Editing a minibinder against a YdhG-like protein

The binder covers a surface of strands and loops on a YdhG-like domain-containing protein from Parvibaculaceae. This surface is rich in arginine and lysine and includes a tryptophan in a loop. The binder has 80 residues and meets it with two helices.

Target: MGQQDISIESVMAEYPPKLRPTINKLRKLVREVAKSNADVGELVETLKWGQPSFLPKGPRIGTTVRMDAVSKDPVRVALYFHCQTTLVETFRELYSDTLNFEGNRAIVLDVSRPLPEAELRHCIEMALTYHKAKRTKAA

Starting binder: NDEEFIRELEQLIRYLIREVRAHRRKMRELRRRLRAARGRAERREIQLEMGDEIDEFLDGLIDHAYRFRDLYEEYRRQQQ

This is the structural model for those sequences.
Amino acid sequence: MGQQDISIESVMAEYPPKLRPTINKLRKLVREVAKSNADVGELVETLKWGQPSFLPKGPRIGTTVRMDAVSKDPVRVALYFHCQTTLVETFRELYSDTLNFEGNRAIVLDVSRPLPEAELRHCIEMALTYHKAKRTKAA
Amino acid sequence: NDEEFIRELEQLIRYLIREVRAHRRKMRELRRRLRAARGRAERREIQLEMGDEIDEFLDGLIDHAYRFRDLYEEYRRQQQ
């Protein structure tokens, strides 16, 4: 069959209602970080693998930040990061007291608790500038 | 139940097909740009973009494969 027209709005509607406010807040945090860091430039939100996903538009600036409900879990959401980067390992070194992680790919959040926004903003910033930050330091 | 499993399986398949098609489109675009590149620096940058696209696609594919496995294992538990 032809390509289906799947929108971010339709995916949001499929999330359990208790998770939607936190997912929307995470989407807002990503946009705010992008606005606050000029290296990010234009930010593009799309669906990747059925998940709200953000990537800087310019070539080789950062890596994708994805988010989703944790499967079959009524109270947890996750931010997903490219597992072949050093991102989650770095996050774990910096924020093991504040953030919870799954493998080398995810920050896991309980929607019943306040979001650790300062820590999340920093992690998101590192992901969105990952490649540019590496080039700048190597130069 | 069986109906829920089938709906979720079909959704995972639809997302997979969508991502494969998007990856193929992006790679075609990058190959066109590579053929049109006019210097070594431009060519290298495009090749790096191709590598990044492949890495992103494979990372997502592996994650999606785990979602298939998790769906199947949950279905099996419900049948016991």

Every structure and every effect on binding here is a computational call, with nothing measured. Edits always name binder residues, and each mutant is built on and compared with the running best, initially the starting binder.

Mutant 1. Does binding go down after L58T?

Result: No, predicted binding stays about level. L58 in the second helix has no steady target contact, and threonine only grazes target Q84. Binder D55 gains a backbone hydrogen bond to target H82, without evident benefit. The edit is not kept.

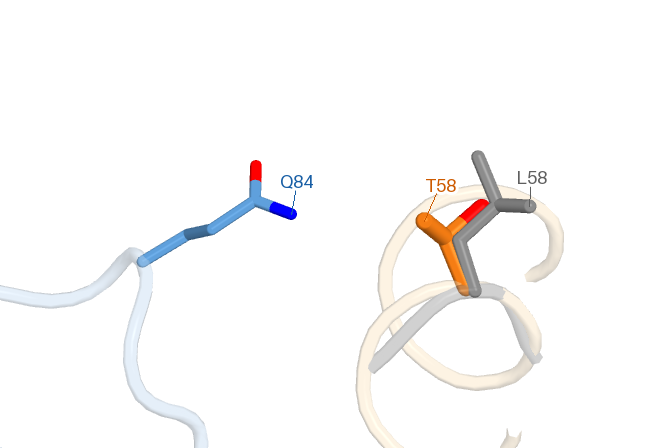
L58T near target Q84, with the old side chain gray, the new one orange and target residues blue. Here and below, any dashes link polar atoms that lie close in one sampled model; the text counts only contacts that most of the models share.

Mutant 2. Is there any binding benefit from D52I?

Result: None, it is a predicted liability. D52 in the second helix forms a salt bridge with target R60. Isoleucine rests against target R60 and H131 but cannot pair with a charge, which probably explains the loss. Binder D55 gains its bond to target H82, while binder D59 leaves target C83. The edit is dropped.

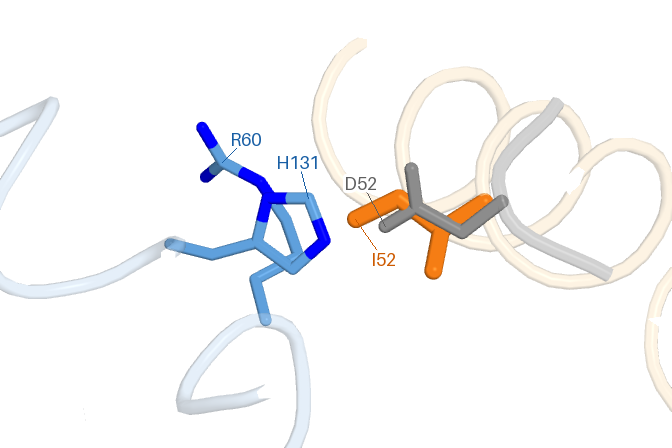
D52I with target R60 and H131.

Mutant 3. Does combining E8D, E56H, D63S and R67M raise, lower or preserve binding?

Result: It lowers predicted binding sharply. D8 keeps the salt bridge to target K72, but H56 gives up glutamate's hydrogen bonds to target T64. S63 turns salt bridges with target R66 and R105 into hydrogen bonds, and M67 loses arginine's bond to the target W49 backbone. These polar losses may add up, though none is isolated. The set is discarded.

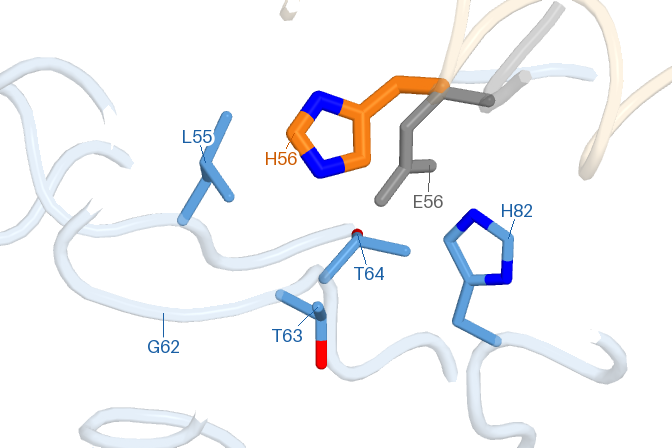
E56H with target L55, T64 and H82.

Mutant 4. Is the binder improved by E8P, E49D, F57H and L61Y?

Result: It appears not, as modelled binding is far worse. Binder positions 4 and 8 both lose their salt bridges to target K72, and proline may disturb the first helix. The shorter D49 hardly reaches target P59 and R60. H57 and Y61 still lie against target W49, though both are more polar than before. No single cause stands out, and none of the edits is kept.

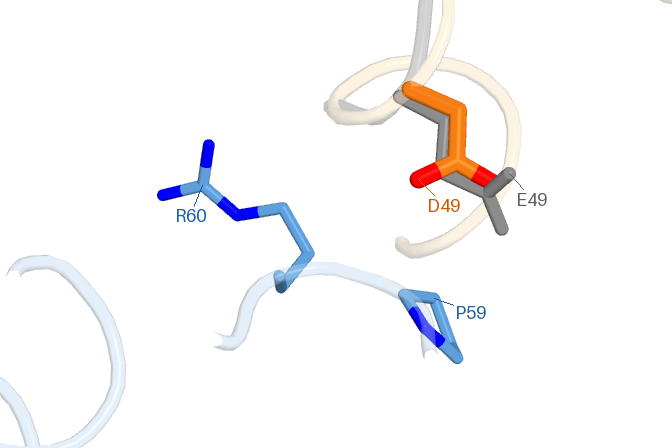
E49D with target P59 and R60.

Mutant 5. Do E4A, R14K, E19L and F57I together hurt or help binding?

Result: They are predicted to hurt badly, and the binder cannot be placed reliably. Previously, E4 pairs with target K72, R14 has no steady contact, and F57 rests on target W49. E19 in the first helix lies against target K48 and W49 and hydrogen bonds to the W49 backbone, a bond leucine's side chain cannot make. The set is dropped with the cause unresolved.

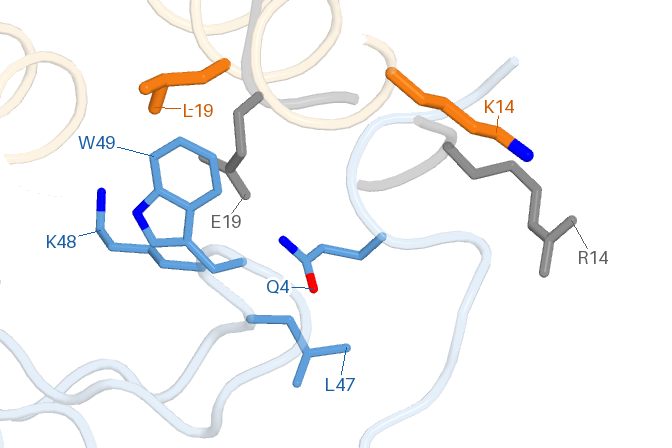
E19L and R14K with target Q4, L47, K48 and W49.

Mutant 6. What do Y15N, E45D, L48E and D52I do to binding?

Result: They strengthen predicted binding. Position 45, which only brushed target R60, and position 48, which leaned on it without a charge, now both form salt bridges with it. I52 sits against target R60 and H131, and binder D55 gains the bond to target H82. N15 keeps tyrosine's contact with target W49 but loses target I6 and G50. Since D52I alone does worse, the new acids plausibly take over the charge pairing, although no edit can be credited separately. All four enter the new running best.

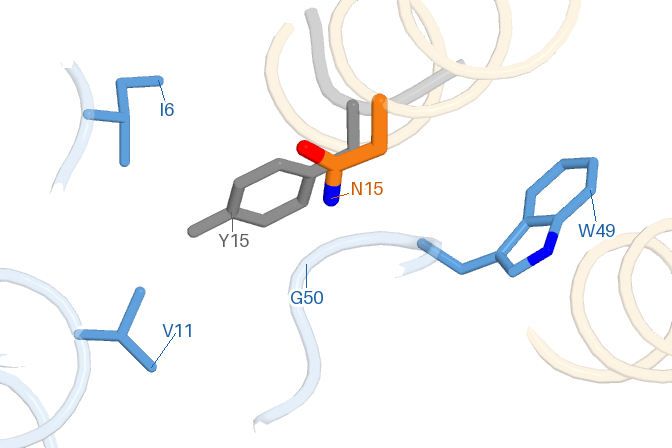
Y15N with target I6, V11, W49 and G50.

Mutant 7. Does binding fall after H64W?

Result: No, computed binding is about the same. Histidine and tryptophan at this second-helix position both lie against target W49, and the larger ring finds no new partner. The running best stands.

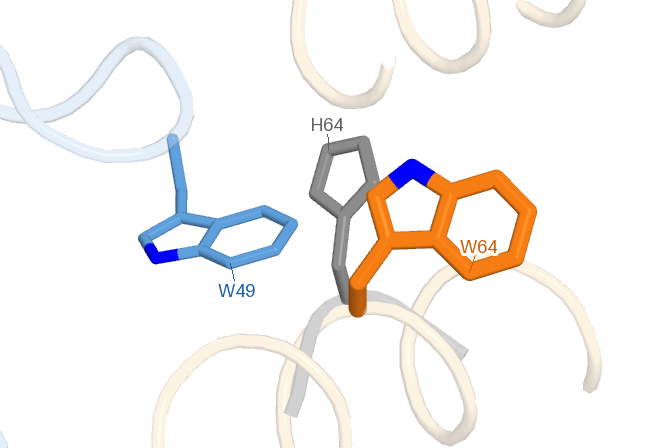
H64W with target W49.

Mutant 8. Do E49K, I52Y, R67G and E74L bring any binding benefit?

Result: None, they are a large predicted liability, and the binder shifts on the target. K49 loses target P59 and R60, perhaps through charge repulsion, and Y52 moves from target R60 and H131 to target L55. Binder D45 also leaves target R60. G67 forfeits arginine's contacts with target W49, Q51 and D68, while L74 still touches target K72. The set is discarded.

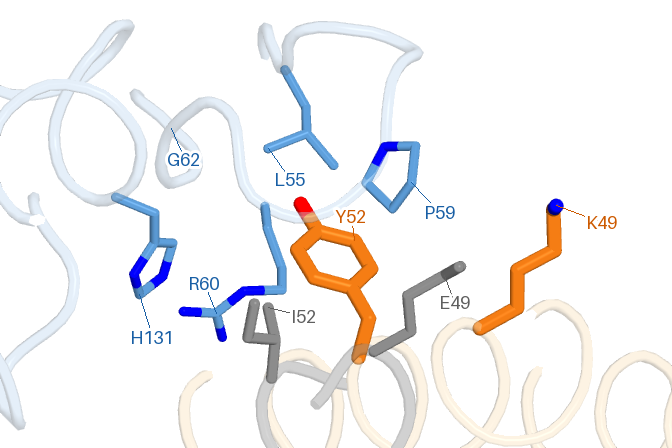
I52Y and E49K with target L55, P59, R60 and H131.

Mutant 9. Does combining Q11Y, N15L, I52S and D59T raise, lower or preserve binding?

Result: It lowers expected binding greatly. Y11 only skims the target, while L15 regains contact with target I6 and G50. The small, polar S52 loses target R60 and H131. T59 gives up aspartate's salt bridge with target R66 and its bond to the target C83 backbone. The second-helix losses may outweigh the gain in the first, and nothing is carried forward.

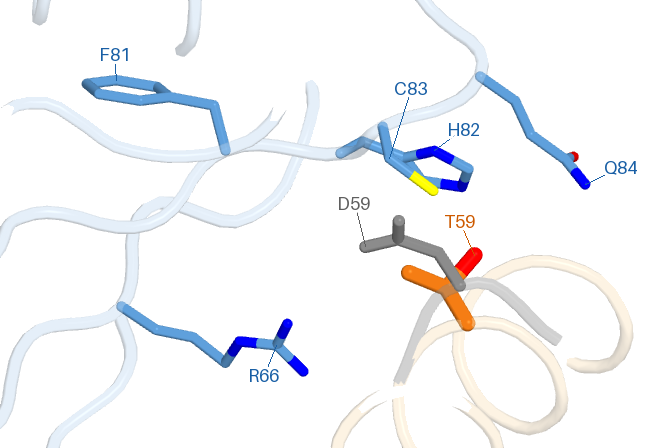
D59T with target R66, H82 and C83.

Mutant 10. Is the binder improved by R21A, E48L, H64L and Y75W?

Result: It appears not, since predicted binding is much weaker. Positions 21 and 75 have no steady target contact before or after, and L64 still meets target W49. L48 touches target R60 but loses the salt bridge, and binder D45 no longer nestles against that arginine. This suggests the acid at 48 matters, without isolating it. The running best is unchanged.

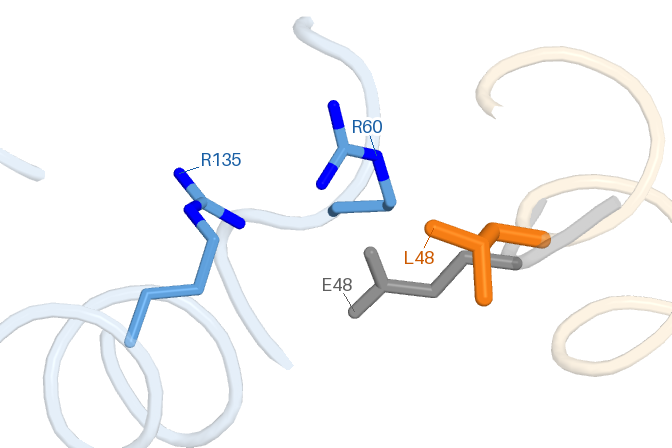
E48L with target R60 and R135.

Mutant 11. Does E19M hurt or help binding?

Result: It hurts severely in the prediction, leaving no trustworthy placement. Methionine has similar reach to glutamate but lacks the carboxylate, which can accept a hydrogen bond from the target W49 backbone and complement target K48. This single edit points to E19 as an anchor, so the glutamate stays.

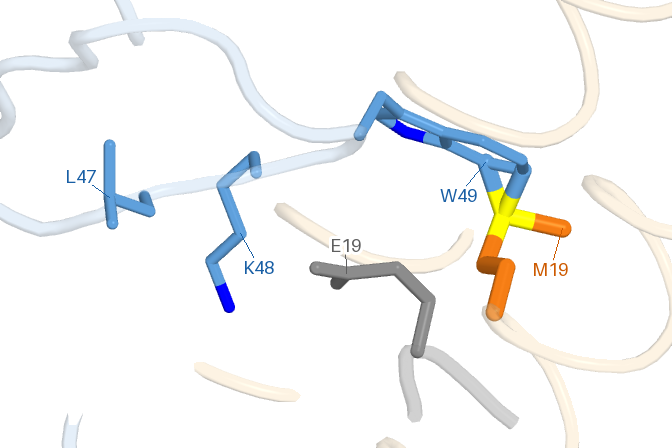
E19M with target L47, K48 and W49.

Mutant 12. What does E4L do to binding?

Result: Nothing notable, as modelled binding holds steady. Near the start of the first helix, E4 pairs with target K72, whereas leucine makes no lasting contact. That salt bridge seems dispensable, but the edit offers no gain and is not kept.

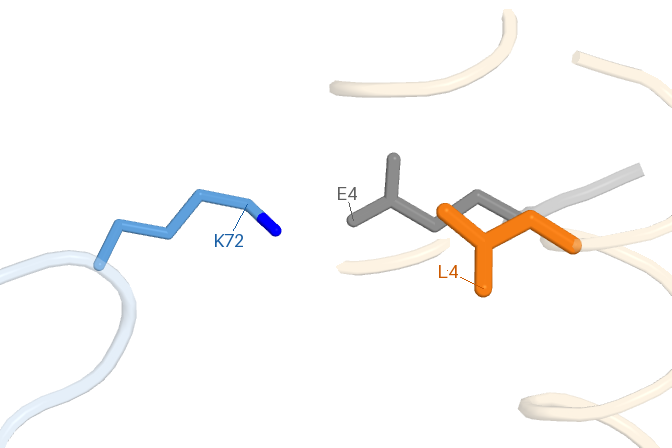
E4L with target K72.

Mutant 13. Does binding go down after I52V?

Result: Yes, predicted binding drops steeply. One carbon smaller, valine loses target H131 and scarcely reaches target R60. Binder E49 also leaves target R60, and binder R67 loses its bond to the target W49 backbone. Isoleucine's extra reach may help seat the whole second helix, and I52 stays.

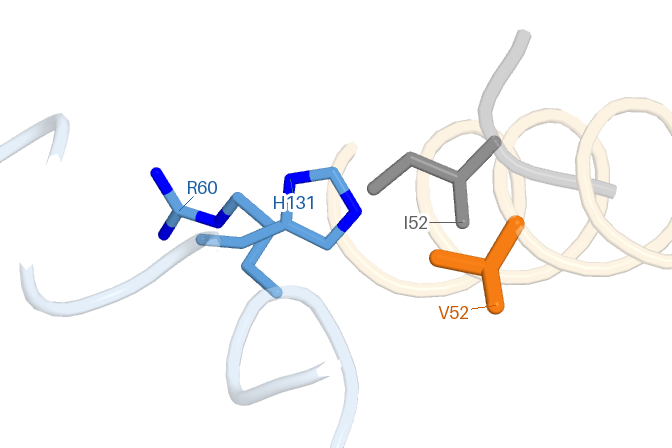
I52V with target R60 and H131.

Mutant 14. Is there any binding benefit from E8R, Q11L, D59N and L61V?

Result: Neither benefit nor harm is predicted. Both salt bridges to target K72 disappear, and L11, like glutamine, just brushes target I6. N59 loses the salt bridge to target R66 but keeps its contact with target H82 and its bond to the target C83 backbone, so those may matter more than charge. V61 still meets target W49. The set is not adopted.

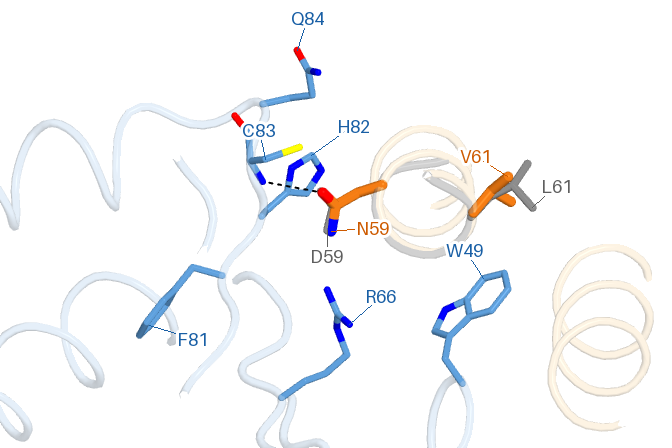
D59N and L61V with target W49, R66, H82 and C83.

Mutant 15. Does combining L16Y, E19D, E56R and D63A raise, lower or preserve binding?

Result: It lowers predicted binding drastically, with no dependable arrangement of the complex. Tyrosine adds bulk where L16 meets target W49, and aspartate shortens the anchor at 19. Arginine replaces the acid that bonds to target T64, and alanine removes the charge facing target R66 and R105. Their effects cannot be separated, and all are dropped.

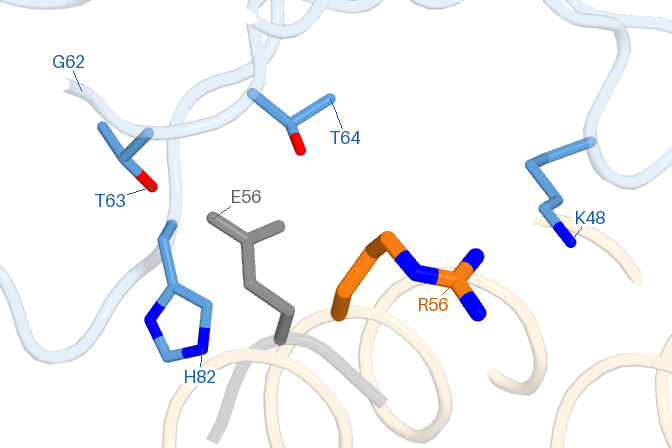
E56R with target G62, T63, T64 and H82.

Mutant 16. Is the binder improved by D63G?

Result: It appears so, as predicted binding strengthens. Glycine in the second helix gives up aspartate's salt bridges with target R66 and R105 and only grazes R105, while binder I62 gains contact with target C83. Removing the side chain may let the helix settle differently, but the contacts do not fully explain the gain. The edit is kept.

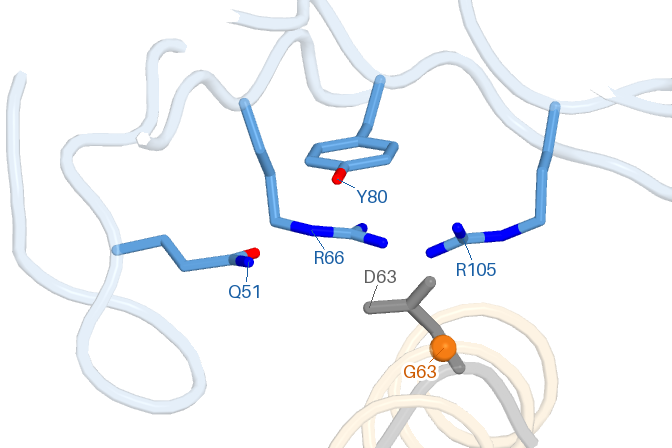
D63G with target Q51, R66, Y80 and R105.

The overall best is mutant 16, carrying Y15N, E45D, L48E, D52I and D63G. It is predicted to bind better than the start, with a confidently modelled interface.

Final binder: NDEEFIRELEQLIRNLIREVRAHRRKMRELRRRLRAARGRAERRDIQEEMGIEIDEFLDGLIGHAYRFRDLYEEYRRQQQ

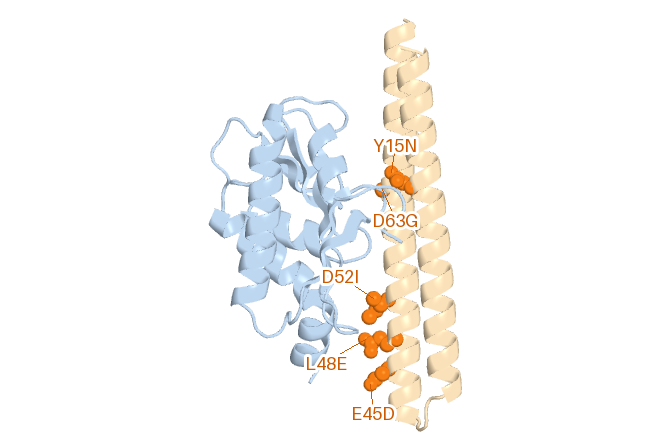
The final complex, with the target pale blue, the binder pale orange and side chains that differ from the start as orange spheres.

The predictions favor a binder that holds the target at W49, at R60 and along the stretch between them. At target W49, they favor glutamate at binder 19, since every mutant replacing it loses a reliable placement. Binder L16, F57, L61 and H64 surround that tryptophan, and binder R67 bonds to its backbone. At target R60, they favor acids at binder 45, 48 and 49 together with isoleucine at 52. Binder E56 and D59 supply hydrogen bonds to target T64 and C83, though these positions are tested only in combinations.

Salt bridges are not equally valuable in these predictions: those to target K72 seem optional, and glycine is preferred to aspartate at binder 63. The changes to avoid are removing the carboxylate at binder 19, shrinking I52, and leaving target R60 without an acidic partner.